The starting design is a 119-residue nanobody modelled against an anti-sigma factor antagonist from Nocardiopsaceae. Every structure and outcome here is computed, with nothing measured at the bench.

Target sequence: MANDAGFSVRERFRCSGATVVPVHGEIDLATADHLRDRLLRTARHRAHDCLVVDMSGLDFFDASGVRSLVAVHHELTRQGRHLALAEPAPVAARVIQALELESLFEVYPVVRMARAHADGRPVHHAPDTGCTVPGTS

Starting nanobody: QVQLQESGGGLVQAGGSLRLSCAASGYTGTFNIMAWYRQAPGKEREFVAAIDKDGDTVYADSVKGRFTISRDNAKNTVYLQMNSLKPEDTAVYYCAAWLYSRTPGRTYWGQGTQVTVSS

Co-folded model of the target and the binder:
């Protein structure tokens, strides 16, 4: 919930860290469910982490892959956790841009920055956000 | 509304230098990450350089040693100093900024500035 002193902390995820999940090869109709299941399994095993999907190794990525990422996003959001995307290979970057997925996912240019910023720690702002992002210039 | 405006592009001889600037308006806080991308005719947009709010930087291999990214958080401005320019650097250069404290996270893009390097 927002307040007038600043920005909401609802981007405050309940994660104490971040786990990077590398994805390689082709994600299409034949493989997209496996990706979804792998991400959900990783999330269960790393129950205190938000996830970062490293997309630098993808050779192919289509709408079925997007649906899998959206499904994982919804599940993690229900748990108060974050799914971030990082370093998309060109094939994935085109899909992200065409479908405007940045309105749903944080997409980072490189994995190192995603890991540093996707762990759920607050940026400079207070609850509802008297939040730190507005308070720095 | 948050807007990013690039400037500093133009025509330059190979071996020359240009300094690009990108100023943000409509937001008074500090972006988590600011970055430059470029897109040459007939090619996909590619990453050039990024800098986070603490000043940590990452560069594409093709520009390391020639390009320097920096930022002025007080002005909400990111810069790209481009030295030793090559014809292969010819592209539209886009500024991008990440603000992940909003829900969902937001990436903002500029309109682009043309850089043309003649041989």

Numbering runs sequentially along each chain rather than following an antibody scheme. The binder's I33, F47, A50, V58, W98 and Y100 cover the target's E106 to V110 loop and neighbouring helical residue M113. Binder E44 and D56 form salt bridges with target R94 and R112, respectively, while binder T107 rests against target E102. Each variant is built on the incumbent, the best design so far.

How does G29L compare with the incumbent in affinity?

Prediction: It falls short. The CDR1 glycine has no steady target contact, and the leucine variant cannot be placed reliably. Contacts do not explain the loss, though the loop may need glycine's flexibility.

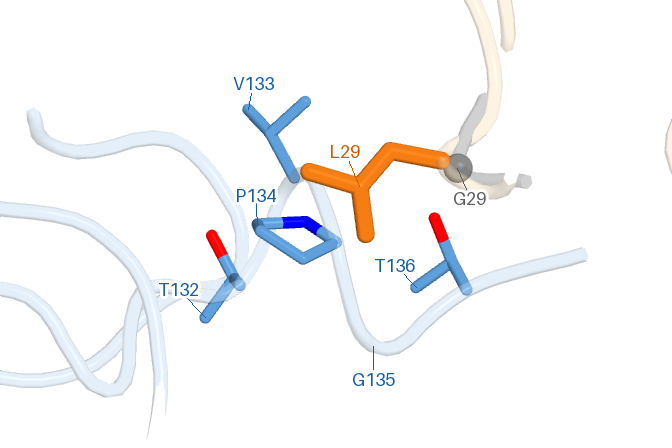
G29L on the earlier pose near target T132 to T136, with the old side chain gray, the new one orange and target residues blue. Throughout, dashed lines are the polar contacts of just the one model drawn; the text follows the consensus of the predictions, so the two can differ.

Does Y100R favour binding or disfavour it?

Prediction: Disfavours it. The CDR3 tyrosine lies against target E106, Y108 and H117, whereas arginine yields no dependable pose. A flexible, charged side chain may be a poor substitute for the ring's packing surface.

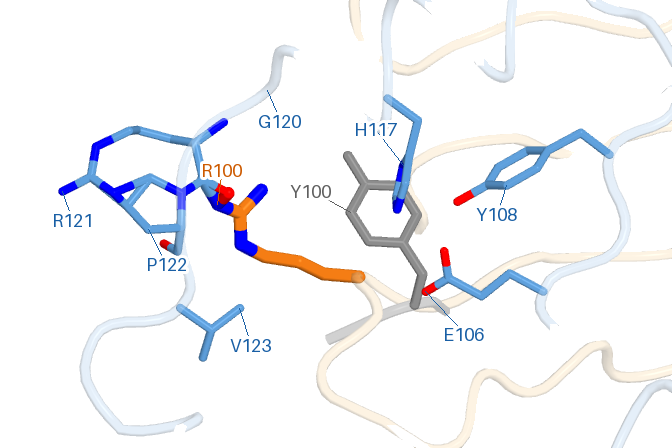
Y100R with target E106, Y108 and H117.

If I51Y+T107E were made, would binding suffer?

Prediction: Yes, severely. In CDR2, I51 only grazes target M113, while T107 in CDR3 meets target E102. The variant has no reliable pose. Repulsion between glutamates is plausible, but this pair cannot separate it from tyrosine's added bulk.

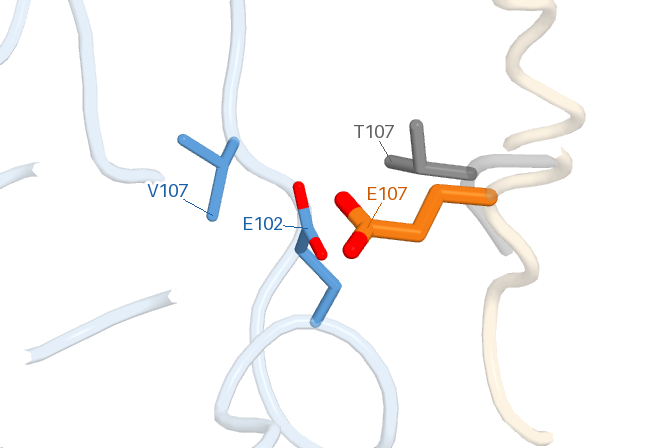
T107E on the earlier pose, beside target E102 and V107.

Were the binder to carry T103A, how would it fare?

Prediction: Likely better, so this becomes the incumbent. The CDR3 threonine has no lasting target contact, while alanine brushes target V9 in a shifted pose. So light a touch explains little, but the smaller side chain may let the loop settle differently.

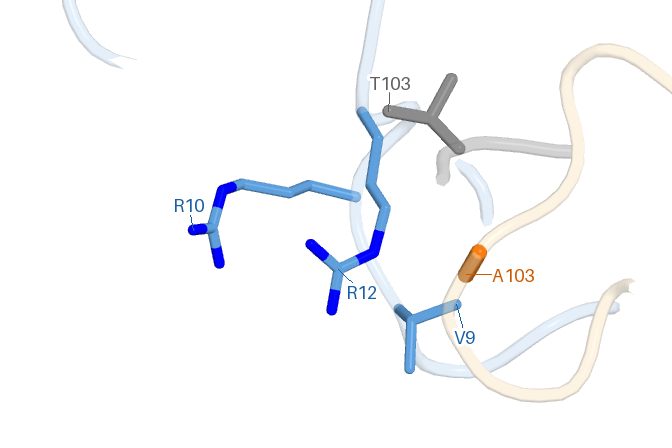
T103A near target V9, R10 and R12, with the old binder laid onto the new pose.

Is R102E+A103P+P104D+R106E better, worse or tied?

Prediction: Far worse. In the incumbent's CDR3, P104 sits against target V9 and R12, while R102, A103 and R106 lightly touch target R12, V9 and E106, respectively. No convincing pose survives. The swaps add three acids, remove two arginines and move a proline, so either charge or loop shape could be responsible.

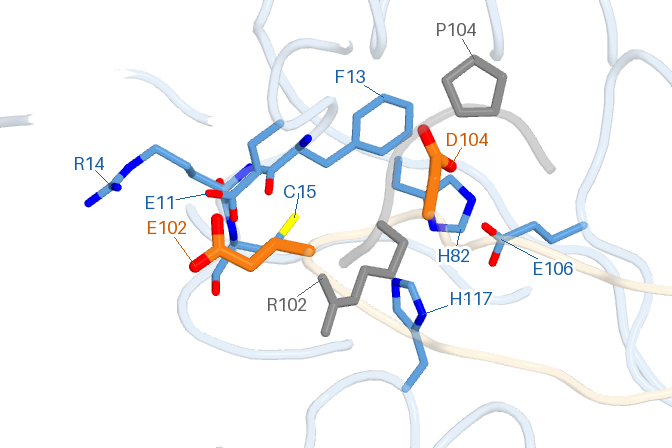
R102E and P104D on the earlier pose, with target residues including E11, R14 and E106.

How does the affinity of W98Y compare with the incumbent's?

Prediction: It comes out ahead and is carried forward. Tryptophan in CDR3 contacts target Y108 and P109; tyrosine meets V107 and P109. As the pose shifts, binder I33 gains target P109. Binder Y100 gains target E106 and moves its hydrogen bond from the backbone of target M113 to that of V107. The smaller ring seems to help its neighbours fit against this loop.

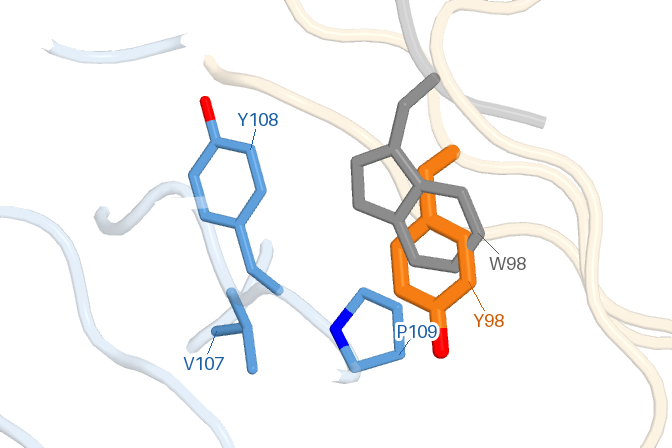
W98Y with target V107, Y108 and P109.

Does A50I+S101L+R102Y+G105S help or hinder binding?

Prediction: Hinders it greatly. A50 in CDR2 rests on target M113, and G105 in CDR3 skims target E102, S103 and E106. Binder S101 and R102 have no steady partners. The variant cannot be positioned with confidence. Crowding at the two small residues is possible, though no swap is isolated.

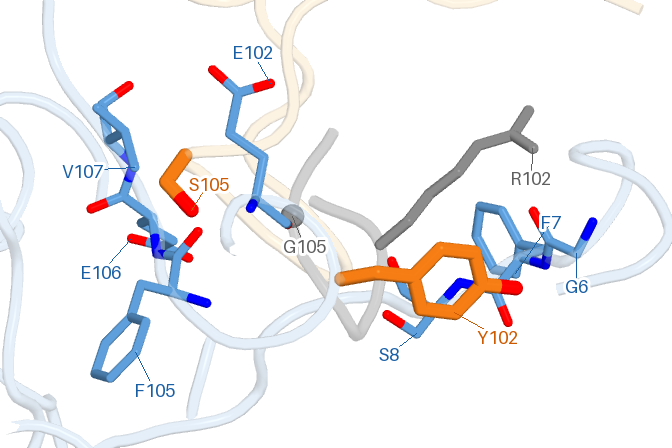
R102Y and G105S on the earlier pose, with target residues including F7, E102 and E106.

Would binding suffer with K53S?

Prediction: No, it would hold about steady, and the incumbent stays. This CDR2 position trades a faint contact with target V123 for one with H125. In the shifted pose, binder D52 gains packing and a hydrogen bond with target H117, perhaps offsetting the hydrogen bond lost between binder T107 and target E102.

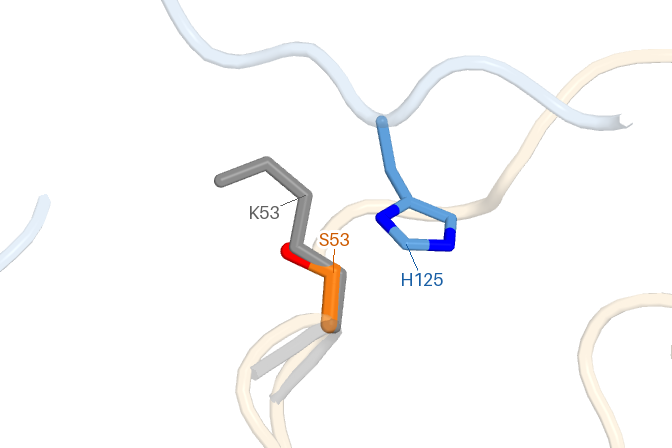
K53S near target H125, with the old binder laid onto the new pose.

How would a binder carrying V58A fare?

Prediction: Likely on par, leaving the incumbent in place. Either side chain at this CDR2 position reaches target V110, suggesting that a methyl group suffices. The pose shifts, with the backbone of binder G105 gaining a hydrogen bond to target E106 as binder T107 loses one to target E102.

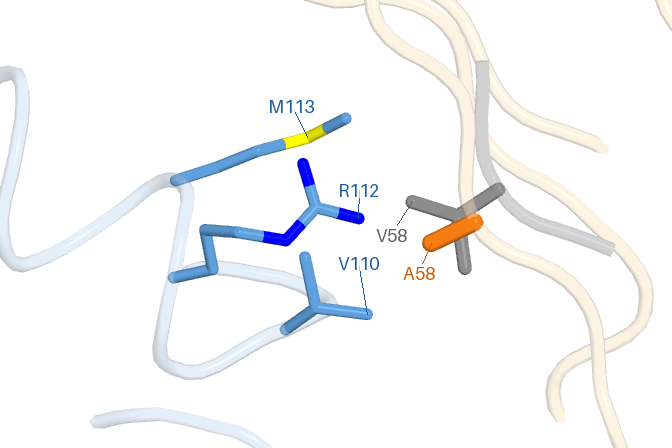
V58A with target V110, R112 and M113.

Which tag fits V58A+Y100I: better, worse or tie?

Prediction: Better, and both swaps are kept. A58 still meets target V110. I100 retains tyrosine's packing against target E106 and Y108 but gives up the hydrogen bond to the V107 backbone. In the adjusted pose, binder T107 exchanges packing against target E102 for a hydrogen bond through its own backbone. Since V58A alone ties, the compact, nonpolar isoleucine probably supplies the gain, at least alongside A58.

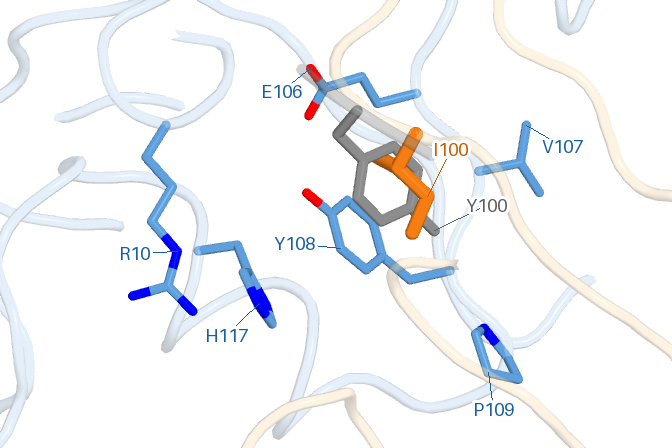
Y100I with target residues including E106, V107 and Y108.

How does I100L measure up to the incumbent in affinity?

Prediction: It falls short. Both isomers contact target E106 and Y108, but the pose moves. Binder T107 trades both hydrogen bonds to target E102 for packing, while binder E44 gains packing against target R94. Isoleucine's branch close to the backbone may hold CDR3 in a more useful position.

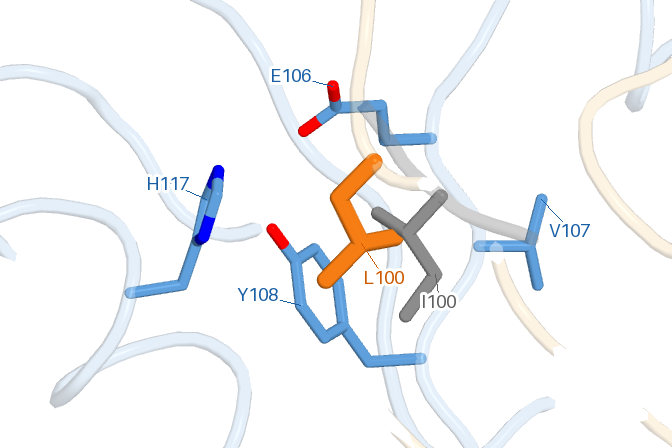
I100L with target E106, V107, Y108 and H117.

Is G105N+T107H favourable or unfavourable for binding?

Prediction: Unfavourable. Binder G105 and T107 both hydrogen-bond to target E102. After the swaps, N105 leans on target E106, while H107 lies against target E102 and bonds to the backbone of target V107. Binder I100 also loses target E106 as the pose shifts. The new contacts apparently fail to repay those lost.

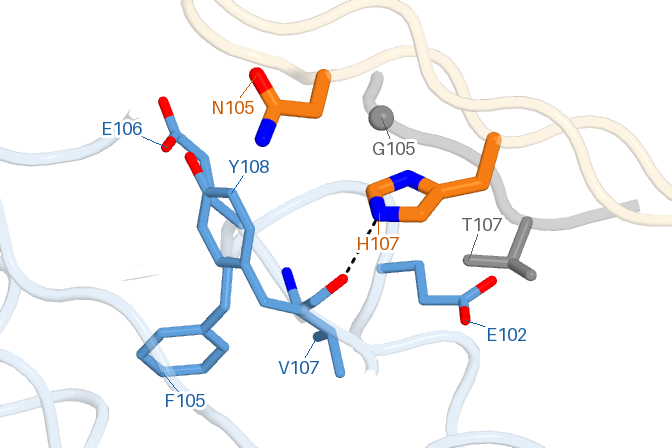
G105N+T107H with target residues including E102, E106 and V107.

If I33F were made, would binding weaken?

Prediction: Yes, sharply. Both CDR1 residues contact target Y108, P109 and M113, yet with phenylalanine, binder E44 loses target P90 and binder T107 loses both hydrogen bonds to target E102. The larger ring may lever the nanobody out of position.

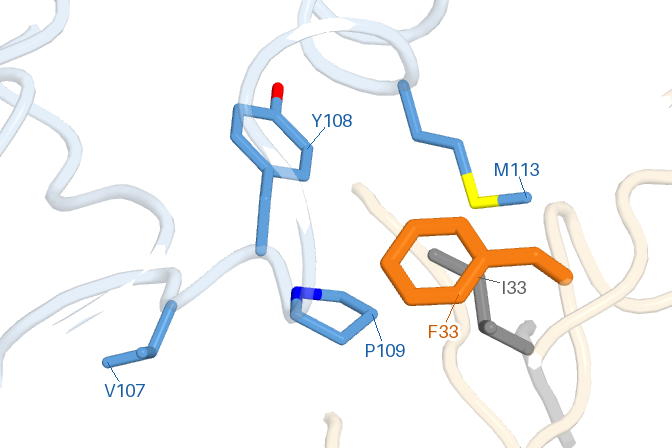
I33F with target V107, Y108, P109 and M113.

Were the binder to carry K53S+I100P+S101R+A103G, how would it do?

Prediction: Likely worse. Proline loses isoleucine's packing against target E106 and Y108, while position 101 exchanges target V9 for a salt bridge with E106. S53 newly grazes target H117, and position 103 remains without a steady partner. The shifted binder gains packing against target H117 and R94, but I33 loses target P109 and T107 its hydrogen bonds to target E102. These losses may outweigh the gains, though no single swap can be blamed.

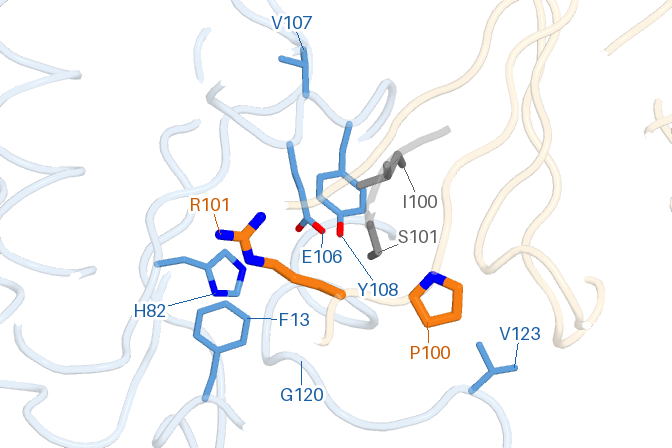
S101R and I100P with target residues including E106 and Y108.

Does T107E alone rate as better, worse or a tie?

Prediction: Much worse. Threonine hydrogen-bonds to target E102 through both side chain and backbone, whereas glutamate leaves no trustworthy pose. Replacing a hydroxyl with a negative charge beside another acid probably causes repulsion, which could also account for I51Y+T107E.

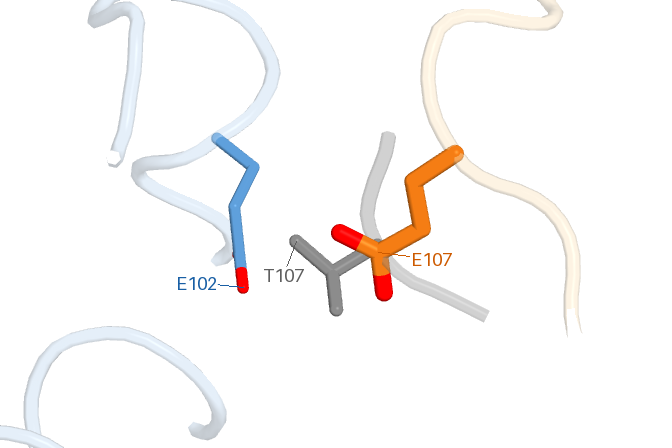
T107E with target E102.

How does D54T+D56S+P104L+G105N compare with the incumbent in affinity?

Prediction: It outperforms the incumbent and replaces it. In CDR2, position 54 has no steady contact either way, and D56S exchanges a salt bridge with target R112 for light touches on R112 and M113. In CDR3, P104L loses target S103, while G105N trades a backbone hydrogen bond with target E102 for packing against E106. The pose shifts, and the contacts neither clearly explain the gain nor single out a swap.

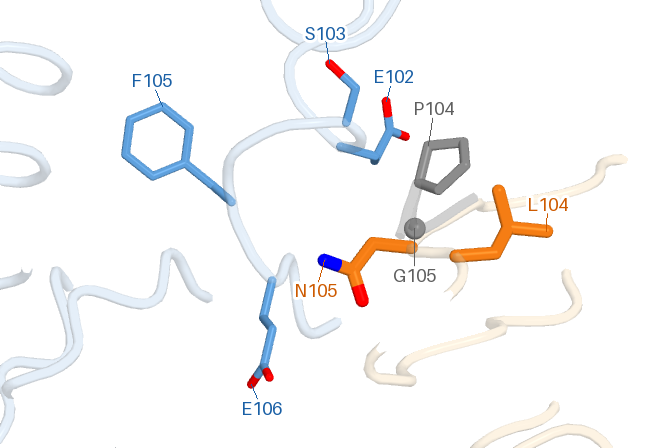
G105N and P104L with target E102, S103, F105 and E106.

Does T107D favour binding or disfavour it?

Prediction: Strongly disfavours it. Threonine now only skims target E102, and aspartate has no steady contact. Binder A58 gains target R112, but the shift costs binder I33 its contact with target Y108, F47 its contact with target P109, and E44 its salt bridge with target R94. Repulsion from target E102 is again a likely cause.

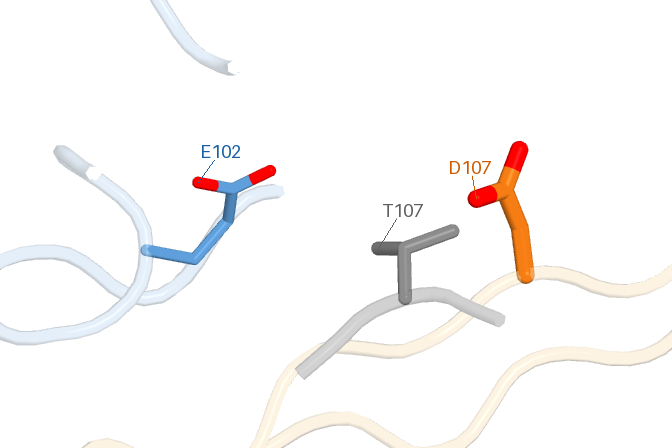
T107D with target E102.

The best design overall carries D54T+D56S+V58A+W98Y+Y100I+T103A+P104L+G105N. It is predicted to bind far better than the start, with a confidently modelled interface.

Final nanobody: QVQLQESGGGLVQAGGSLRLSCAASGYTGTFNIMAWYRQAPGKEREFVAAIDKTGSTAYADSVKGRFTISRDNAKNTVYLQMNSLKPEDTAVYYCAAYLISRALNRTYWGQGTQVTVSS

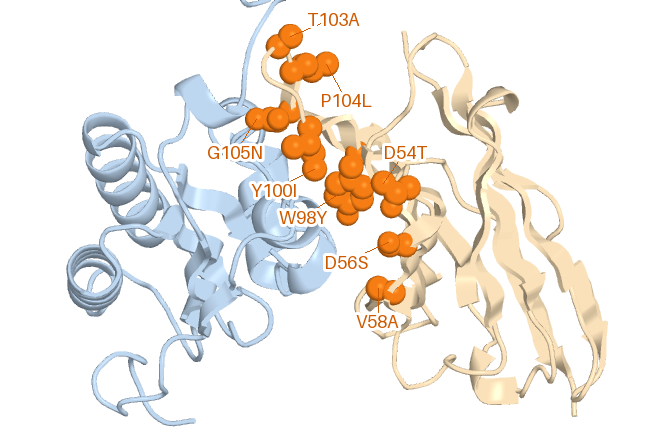
The final complex, with the target pale blue, the binder pale orange and side chains that differ from the start as orange spheres.

The predictions favour a binder that covers target E106 to V110 and M113 with closely sized, largely nonpolar side chains. That means isoleucine over phenylalanine at binder position 33, tyrosine over tryptophan at 98, and isoleucine at 100, supported by F47, A50 and alanine or valine at 58. Around this core, framework E44 pairs with target R94, the backbone of binder T57 hydrogen-bonds to target R112, and binder N105 rests on target E106. The salt bridge from binder position 56 appears dispensable, at least alongside the accompanying swaps.

At binder position 107, near target E102, the predictions favour keeping the small, neutral threonine. They weigh most heavily against an acid there, a bulky ring at 33 and the acid-rich rewrite of CDR3, and they also disfavour leucine at 29 and arginine or leucine at 100.